The starting design was a nanobody modelled against a largely helical surface of a DUF2750 domain-containing protein from Bacteroidota, which it contacted through CDR1 and CDR3. All structures and effects on binding came from structure prediction, so they are plausible estimates rather than measurements.

Target sequence: MNQKEIENVVSLEPIERYKYFIKKVADWETFFTILDEDGEYVLSELDDYKLLPLWSAKEYAELCKIGGWEKYTIKELSLDDLEDEIMDFITERDCLINVFPIYDMTGFVVNLQEFTRDLNEELEKIQ

Starting nanobody sequence: EVQLVESGGGLVQAGGSLRLSCAASGFIFINWDFGWYRQAPGKQRVVVASITTDGSTNYPDSVKGRFTISRDNAKNTVYLQMNSLKPEDTAVYYCAKLAVFPRGRDHWGQGTQVTVSS

Predicted starting complex, target first:
Amino acid sequence: MNQKEIENVVSLEPIERYKYFIKKVADWETFFTILDEDGEYVLSELDDYKLLPLWSAKEYAELCKIGGWEKYTIKELSLDDLEDEIMDFITERDCLINVFPIYDMTGFVVNLQEFTRDLNEELEKIQ
Amino acid sequence: EVQLVESGGGLVQAGGSLRLSCAASGFIFINWDFGWYRQAPGKQRVVVASITTDGSTNYPDSVKGRFTISRDNAKNTVYLQMNSLKPEDTAVYYCAKLAVFPRGRDHWGQGTQVTVSS
């Protein structure tokens, strides 16, 4: 992925970055999140909600490694990991998904049901 | 580890009823759709009932009106009520945890034998 593509995508509004995310994850079946120093998933807060950040590529997650997040580890996940681990984690923690945050700005926030529906709809298009 | 354990099968006369149970463990039950499938000797495994997370159900014409799938989210259990049984319903019945995504993997129980005598 070249620098011009990165600049173009990060300049998109959150809903457009979400659409980009869905298309890329449906195509590559891979996405990224962050782990803390103990190897646990990192949750941020917005109002009373807990948010799990996801990105479509490592390069985008790297842009968010600022401030207290510099020491966190980027983790690659598959659609199998989503079904086997992440969906259960989201339900157990009662959290939402923060899709494609940029630096310290929130991305597009969705619940698990909307996220899986949107991803399935895109997967059906490319099958 | 995902586990699905079917029970309640057996021998029954035509016209009779059976209730199958599927005890689920190793995952968050409420996140998943489930199905009941059956496989008669020499045949492919086919769906006979499905139930979504919100409780919507679907049945093929061959069993519609005779079979009812249900779920008890508090007990992590899926049921299949089978009424008006026919000899052609004889098969091994399997409970399945259905994949969310098209390329995902369904998970299956060991199956329970249902035999309907004429």

Residues were numbered sequentially along each chain, without an antibody scheme. In the binder's CDR1, Ile28 lay against target Asp88, Thr91 and Glu92, Asn31 hydrogen-bonded to target Asp88, Thr91 and the Met87 backbone, and Trp32 rested on target Glu83. In CDR3, Val100, Phe101 and Pro102 together covered target Leu82, Glu83, Met87, Thr116, Leu119, Asn120 and Leu123, while Arg103 formed a salt bridge with target Glu29.

Changing binder phenylalanine 101 to leucine was predicted to impair binding. The phenylalanine had contacted target Leu82, Glu83, Leu119, Asn120 and Leu123, whereas the leucine design could not be placed reliably. A smaller side chain may have covered this partly hydrophobic patch less well. The starting design remained the current lead.

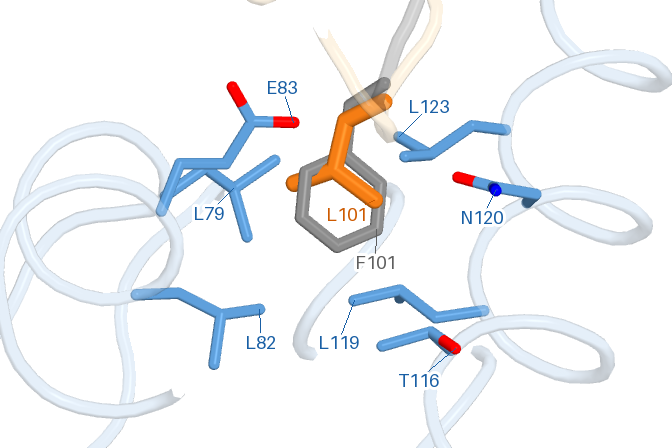
Phenylalanine 101 (gray) to leucine (orange), with target residues in blue, including Leu82, Glu83, Leu119 and Leu123. Throughout, dashed lines are the polar contacts of just the one model drawn; the text counts only contacts that most of the models share.

With isoleucine 28 to valine in CDR1, the modelled interaction got stronger. Valine, shorter by a carbon, kept the backbone hydrogen bond to target Asp88 and the packing against Asp88, Thr91 and Glu92. Elsewhere, binder Phe101 gained contact with target Thr116, and binder Val100 stopped packing against target Glu83. These shifts did not clearly explain the gain. This design became the current lead.

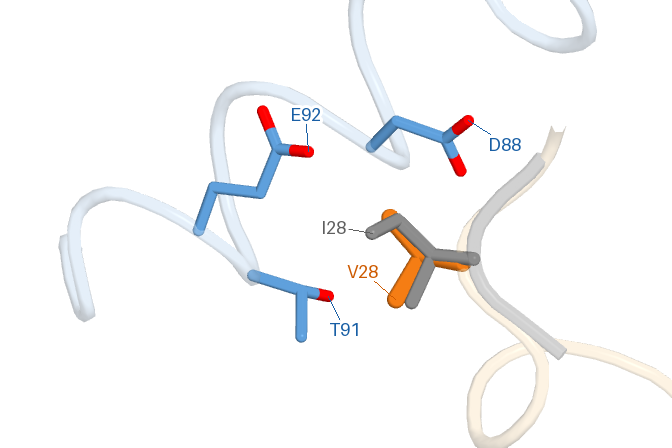
Isoleucine 28 to valine, with target Asp88, Thr91 and Glu92.

Proline 102 to leucine in CDR3 weakened the modelled interaction. In the current lead, proline lay against target Leu123 and Gln127; leucine kept Gln127 but exchanged Leu123 for Glu124. Trading a nonpolar partner for a charged one, or losing proline's restraint on the loop, may have been responsible.

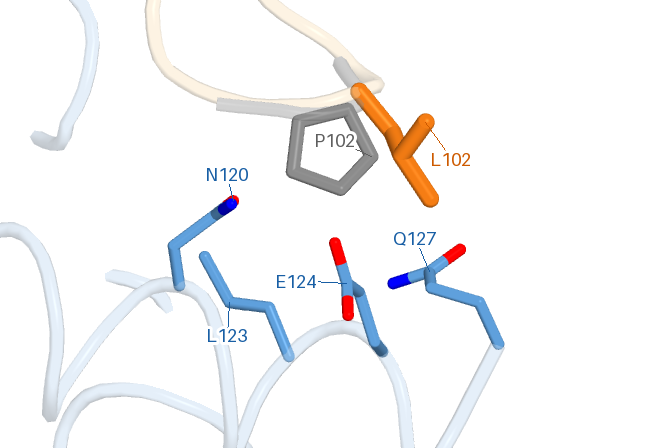
Proline 102 to leucine, with target Leu123, Glu124 and Gln127.

Changing tryptophan 32 to tyrosine in CDR1 was predicted to improve binding greatly. Tryptophan had simply rested on target Glu83, while tyrosine hydrogen-bonded to the Glu83 backbone and to Asp88, and also packed against Asp88. Its hydroxyl probably suited this acidic stretch better than the bulkier indole did. Binder Val100 regained its packing against target Glu83, although binder Phe101 lost its backbone hydrogen bond to that residue and binder Pro102 lost contact with target Gln127. The current lead now carried Val28 and Tyr32.

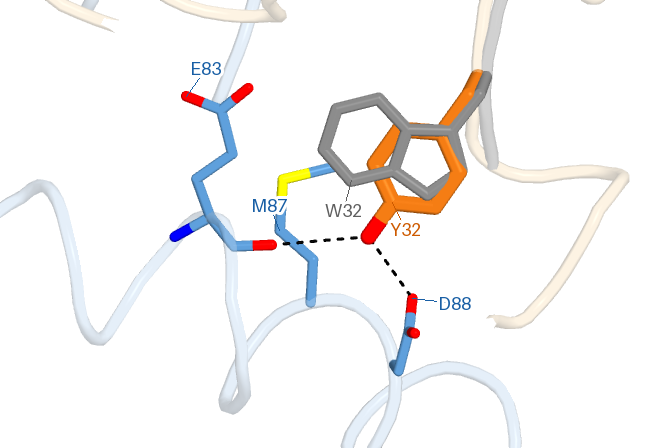
Tryptophan 32 to tyrosine, with target Glu83, Met87 and Asp88.

On this background, binder proline 102 to leucine was again predicted to impair binding. This time leucine preserved proline's contact with target Leu123 and added Glu124. Loss of Leu123 therefore could not explain both results, leaving proline's influence on loop shape as the more consistent interpretation.

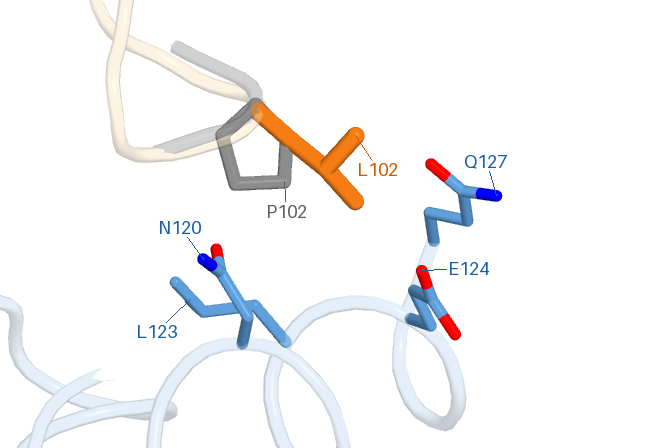
Proline 102 to leucine in the Tyr32 background, with target Leu123, Glu124 and Gln127.

Glycine 104 to arginine in CDR3 left the modelled interaction about as strong as before. Glycine had only grazed target Glu83, whereas arginine lay against it and formed a salt bridge with Asp80. Binder Arg103, however, lost its packing against target Glu29. That loss, or the cost of ordering a long side chain, may have offset the new contacts, and Gly104 was retained.

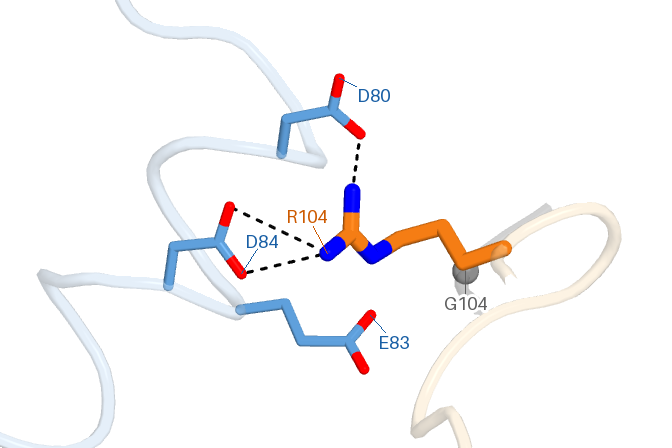
Glycine 104 to arginine, with target Asp80, Glu83 and Asp84.

When phenylalanine 101 to leucine was introduced into the current lead, the modelled interaction got weaker. The ring had spanned target Leu82, Glu83, Thr116, Leu119, Asn120 and Leu123. Leucine instead contacted target Leu79 and made a backbone hydrogen bond to Glu83, suggesting that hydrophobic character alone was not enough to hold the original patch.

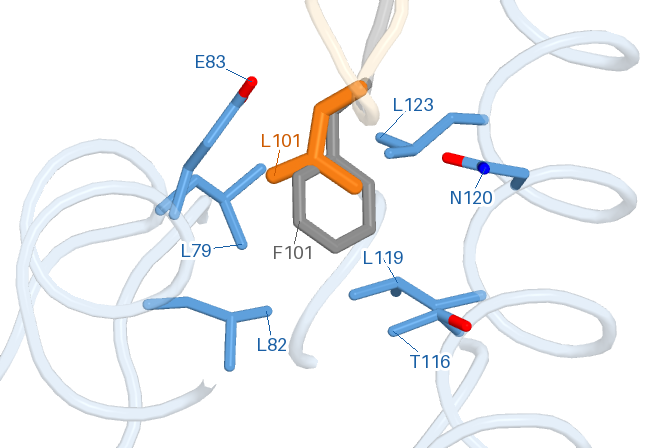
Phenylalanine 101 to leucine, with target Leu79, Leu82, Glu83, Leu119 and Leu123.

Binder phenylalanine 101 to isoleucine was predicted to impair binding severely. Like leucine, isoleucine gave up the ring's broad contacts for packing against target Leu79 and a backbone hydrogen bond to Glu83. The contacts did not explain why its penalty was larger, although branching next to the backbone may have made it harder to accommodate.

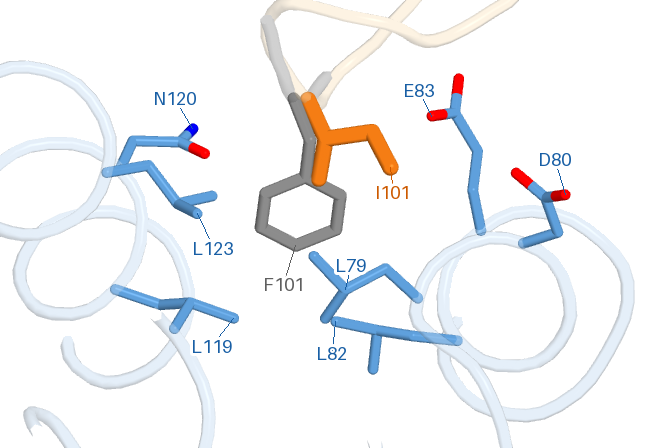
Phenylalanine 101 to isoleucine, with target Leu79, Leu82, Glu83, Leu119 and Leu123.

In CDR1, valine 28 to lysine gave a weaker modelled interaction. Lysine retained the backbone hydrogen bond to target Asp88 and the packing against Asp88, Thr91 and Glu92, but formed no salt bridge with either acid. A long, flexible, charged side chain may thus have been costly to hold in place while adding nothing to what valine provided.

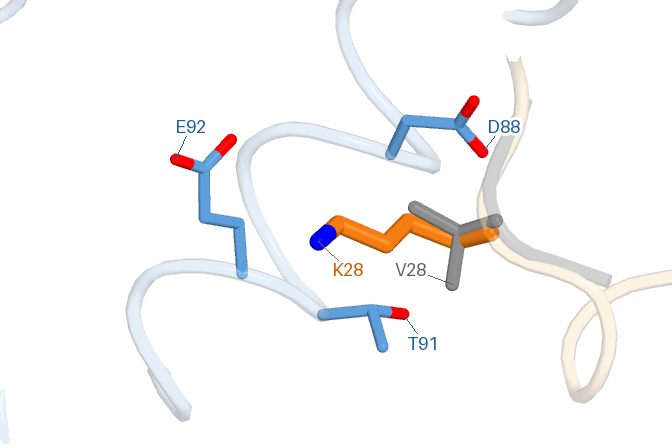
Valine 28 to lysine, with target Asp88, Thr91 and Glu92.

Arginine 105 to lysine in CDR3 made little difference to predicted binding. Neither side chain engaged the target consistently, and the positive charge was conserved, which probably accounted for the neutral result. The substitution was not carried forward.

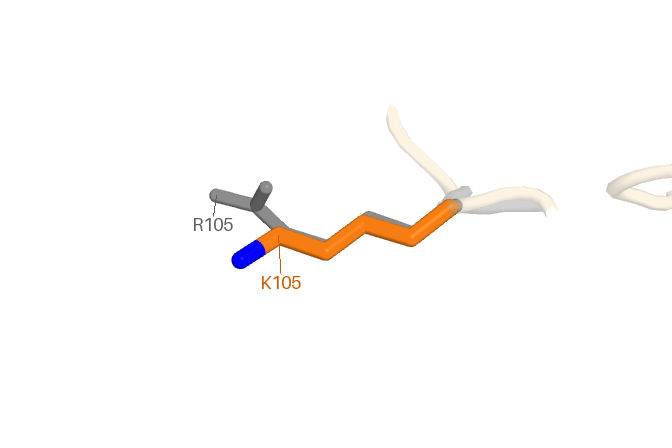
Arginine 105 to lysine, with no target residue near enough to be shown.

Predicted binding was essentially unchanged by binder aspartate 106 to threonine. This position had no persistent contact with the target before or after the substitution. Removing a negative charge here apparently offered no advantage, despite the acidic residues at the target site, and the current lead kept Asp106.

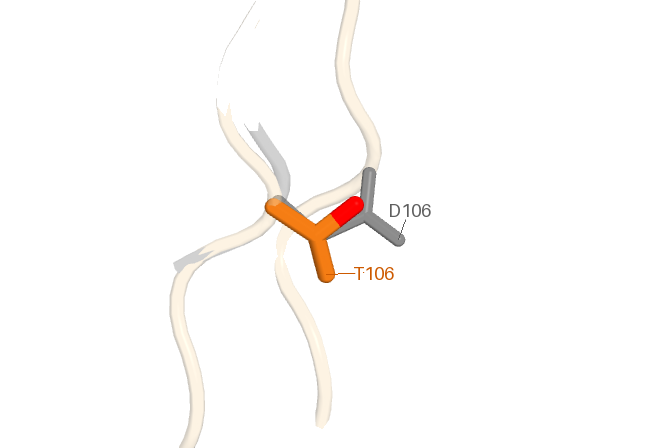
Aspartate 106 to threonine, with no target residue close enough to appear.

Changing binder phenylalanine 101 to serine made the modelled interaction much weaker. Where the ring had packed broadly across the target helices, serine only brushed Glu83, Asn120 and Leu123. A small polar side chain presumably left the target's leucines uncovered. Together with the leucine and isoleucine designs, this pointed to a need for the size and flat shape of the aromatic ring.

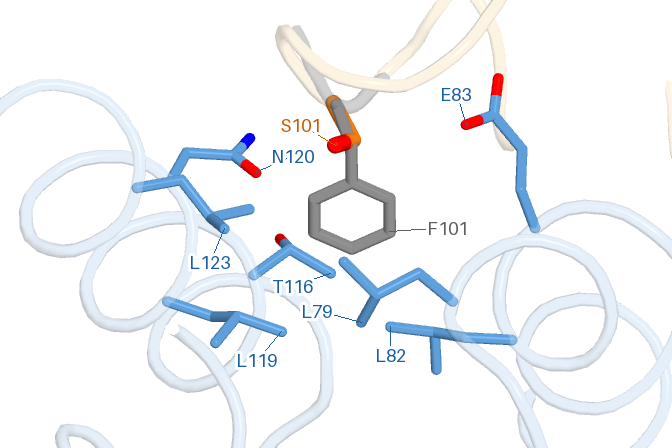
Phenylalanine 101 to serine, with target Leu82, Glu83, Leu119, Asn120 and Leu123.

Valine 100 to asparagine in CDR3 was predicted to impair binding. Asparagine kept the backbone hydrogen bonds to target Glu83 and Asn120 and the contact with Met87, but replaced packing against Glu83 with a hydrogen bond. Binder Phe101 also gained a backbone hydrogen bond to target Glu83 and contact with Met87. These additions may not have repaid the cost of stripping water from an amide beside a methionine.

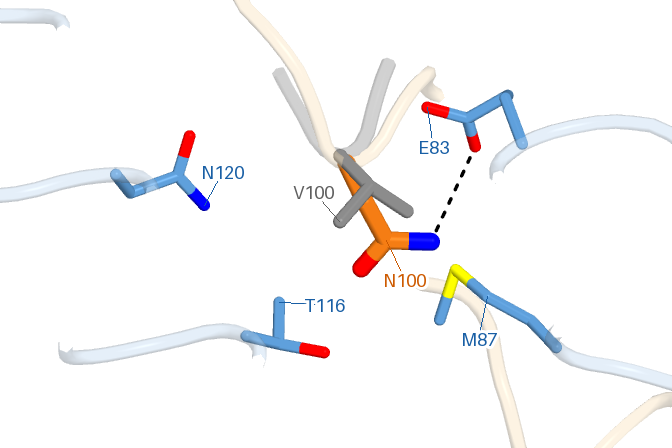
Valine 100 to asparagine, with target Glu83, Met87, Thr116 and Asn120.

The modelled interaction got weaker with phenylalanine 27 to tyrosine in CDR1. Both rings made only glancing contact with target Asp88. Elsewhere, binder Lys97 gained a salt bridge with target Glu83, while binder Phe101 lost contact with target Thr116. The local contacts offered no explanation, and the effect may have been indirect.

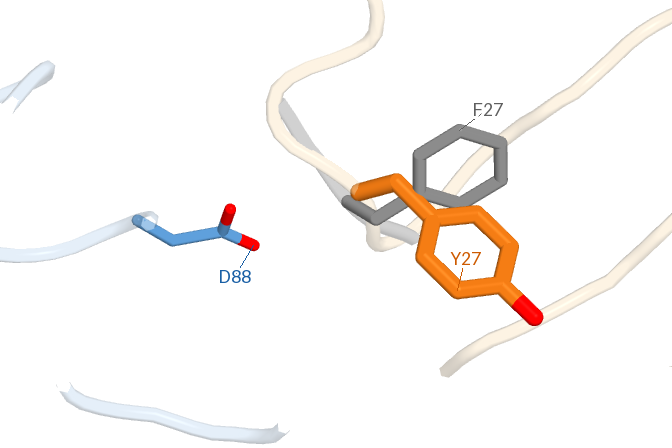
Phenylalanine 27 to tyrosine, with target Asp88.

Binder valine 100 to lysine weakened the modelled interaction. Lysine preserved the backbone hydrogen bonds to target Glu83 and Asn120 and the packing against Glu83 and Met87, and binder Phe101 gained contact with target Met87. No salt bridge to Glu83 formed. As with asparagine, the result suggested that this position was better served by a compact nonpolar side chain.

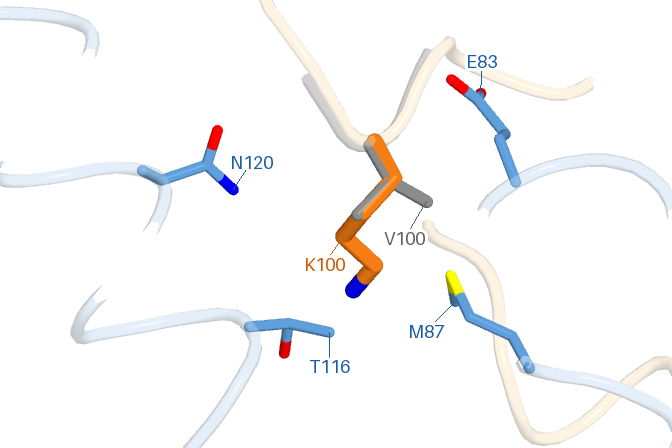
Valine 100 to lysine, with target Glu83, Met87, Thr116 and Asn120.

Changing valine 28 to asparagine in CDR1 was predicted to impair binding greatly. Asparagine kept valine's contacts with target Asp88 and Thr91 and added a hydrogen bond to the Asp88 backbone, but no longer lay against Glu92. Binder Asn31 gained packing against target Met87, while binder Tyr32 lost its packing against target Asp88. Since lysine had also fared worse with Glu92 contact intact, the shared cause was more likely the loss of a small, branched, nonpolar side chain.

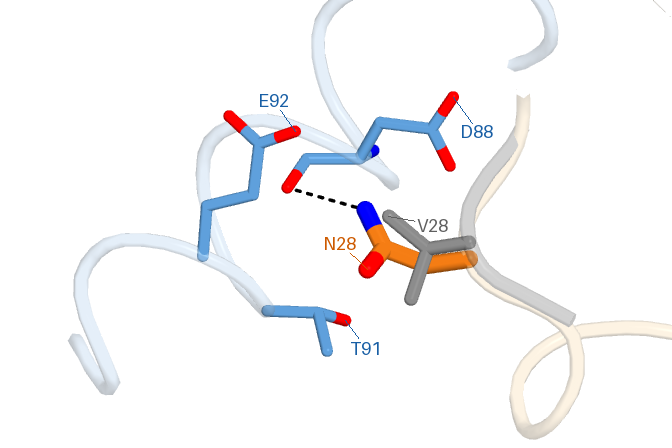
Valine 28 to asparagine, with target Asp88, Thr91 and Glu92.

With binder tyrosine 32 to proline, the modelled interaction got far weaker. Tyrosine had hydrogen-bonded to target Asp88 and the Glu83 backbone, whereas the proline design yielded no dependable bound arrangement. Proline lacks both the reach and the hydroxyl needed for those bonds, and it may also have distorted CDR1.

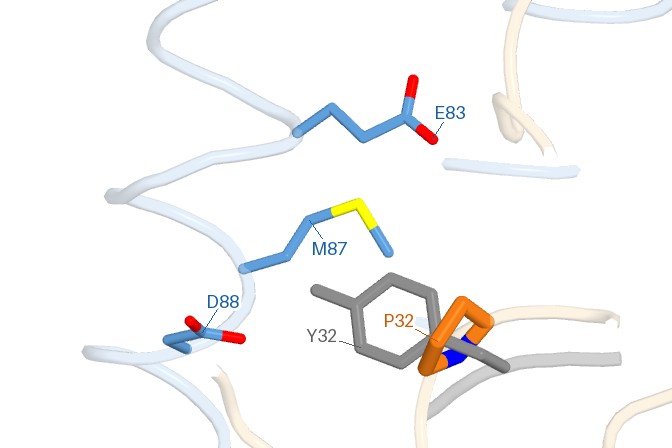
Tyrosine 32 to proline, with target Glu83, Met87 and Asp88.

Asparagine 31 to methionine in CDR1 was predicted to impair binding severely. Asparagine had hydrogen-bonded to target Asp88, Thr91 and the Met87 backbone; with methionine, the nanobody's position on the target became uncertain. The longer, nonpolar side chain probably could not replace the amide's hydrogen-bond network.

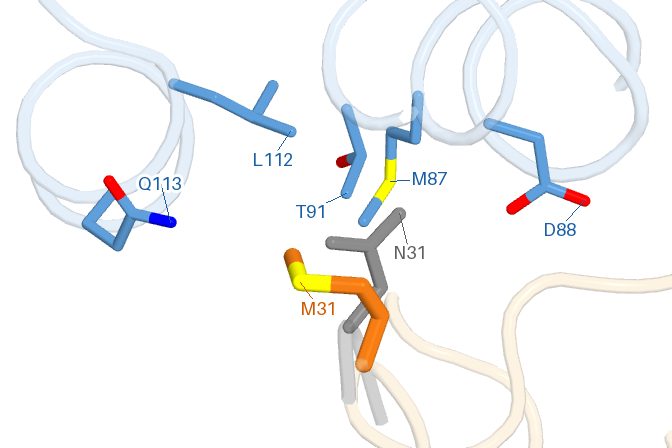
Asparagine 31 to methionine, with target Met87, Asp88, Thr91 and Leu112.

The best design overall combined isoleucine 28 to valine with tryptophan 32 to tyrosine. Its interface was modelled with confidence, and it was predicted to bind far better than the starting design.

Final nanobody sequence: EVQLVESGGGLVQAGGSLRLSCAASGFVFINYDFGWYRQAPGKQRVVVASITTDGSTNYPDSVKGRFTISRDNAKNTVYLQMNSLKPEDTAVYYCAKLAVFPRGRDHWGQGTQVTVSS

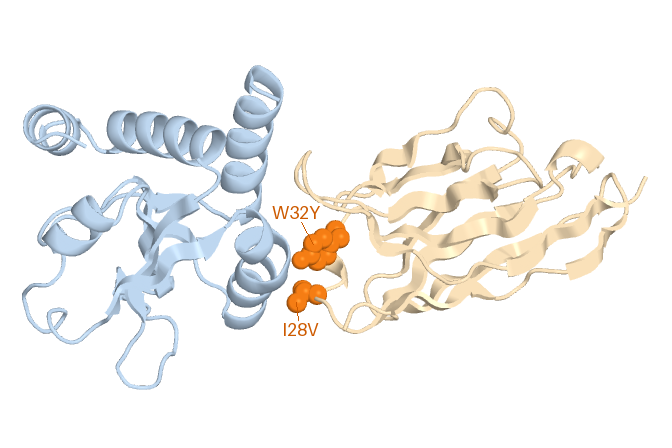
The whole final complex, with the target in pale blue, the binder in pale orange, and binder Val28 and Tyr32 as orange spheres.

Taken together, the predictions favored a binder that paired specific hydrogen bonds from CDR1 with well-shaped nonpolar packing from CDR3. In CDR1, this meant a small nonpolar valine at position 28 against target Asp88, Thr91 and Glu92, an asparagine amide at 31 bonded to target Met87, Asp88 and Thr91, and a tyrosine at 32 linking target Asp88 with the Glu83 backbone. In CDR3, they favored a compact valine at 100 beside target Met87, with its backbone bonded to Glu83 and Asn120, an aromatic phenylalanine at 101 across target Leu82, Leu119 and Leu123, and a rigid proline at 102. Binder Arg103 kept its salt bridge with target Glu29, but its importance was not tested.

The predictions disfavored polar or charged replacements at binder positions 28 and 100, smaller nonaromatic residues at 101, leucine at 102, tyrosine at 27, and substitutions that removed the hydrogen-bonding groups at 31 and 32. The substitutions tried at 104 to 106 were tolerated without benefit. Although the target site was rich in acidic residues, adding positive charge did not improve predicted binding, and extra hydrogen bonds did not compensate for the loss of a well-fitting nonpolar side chain.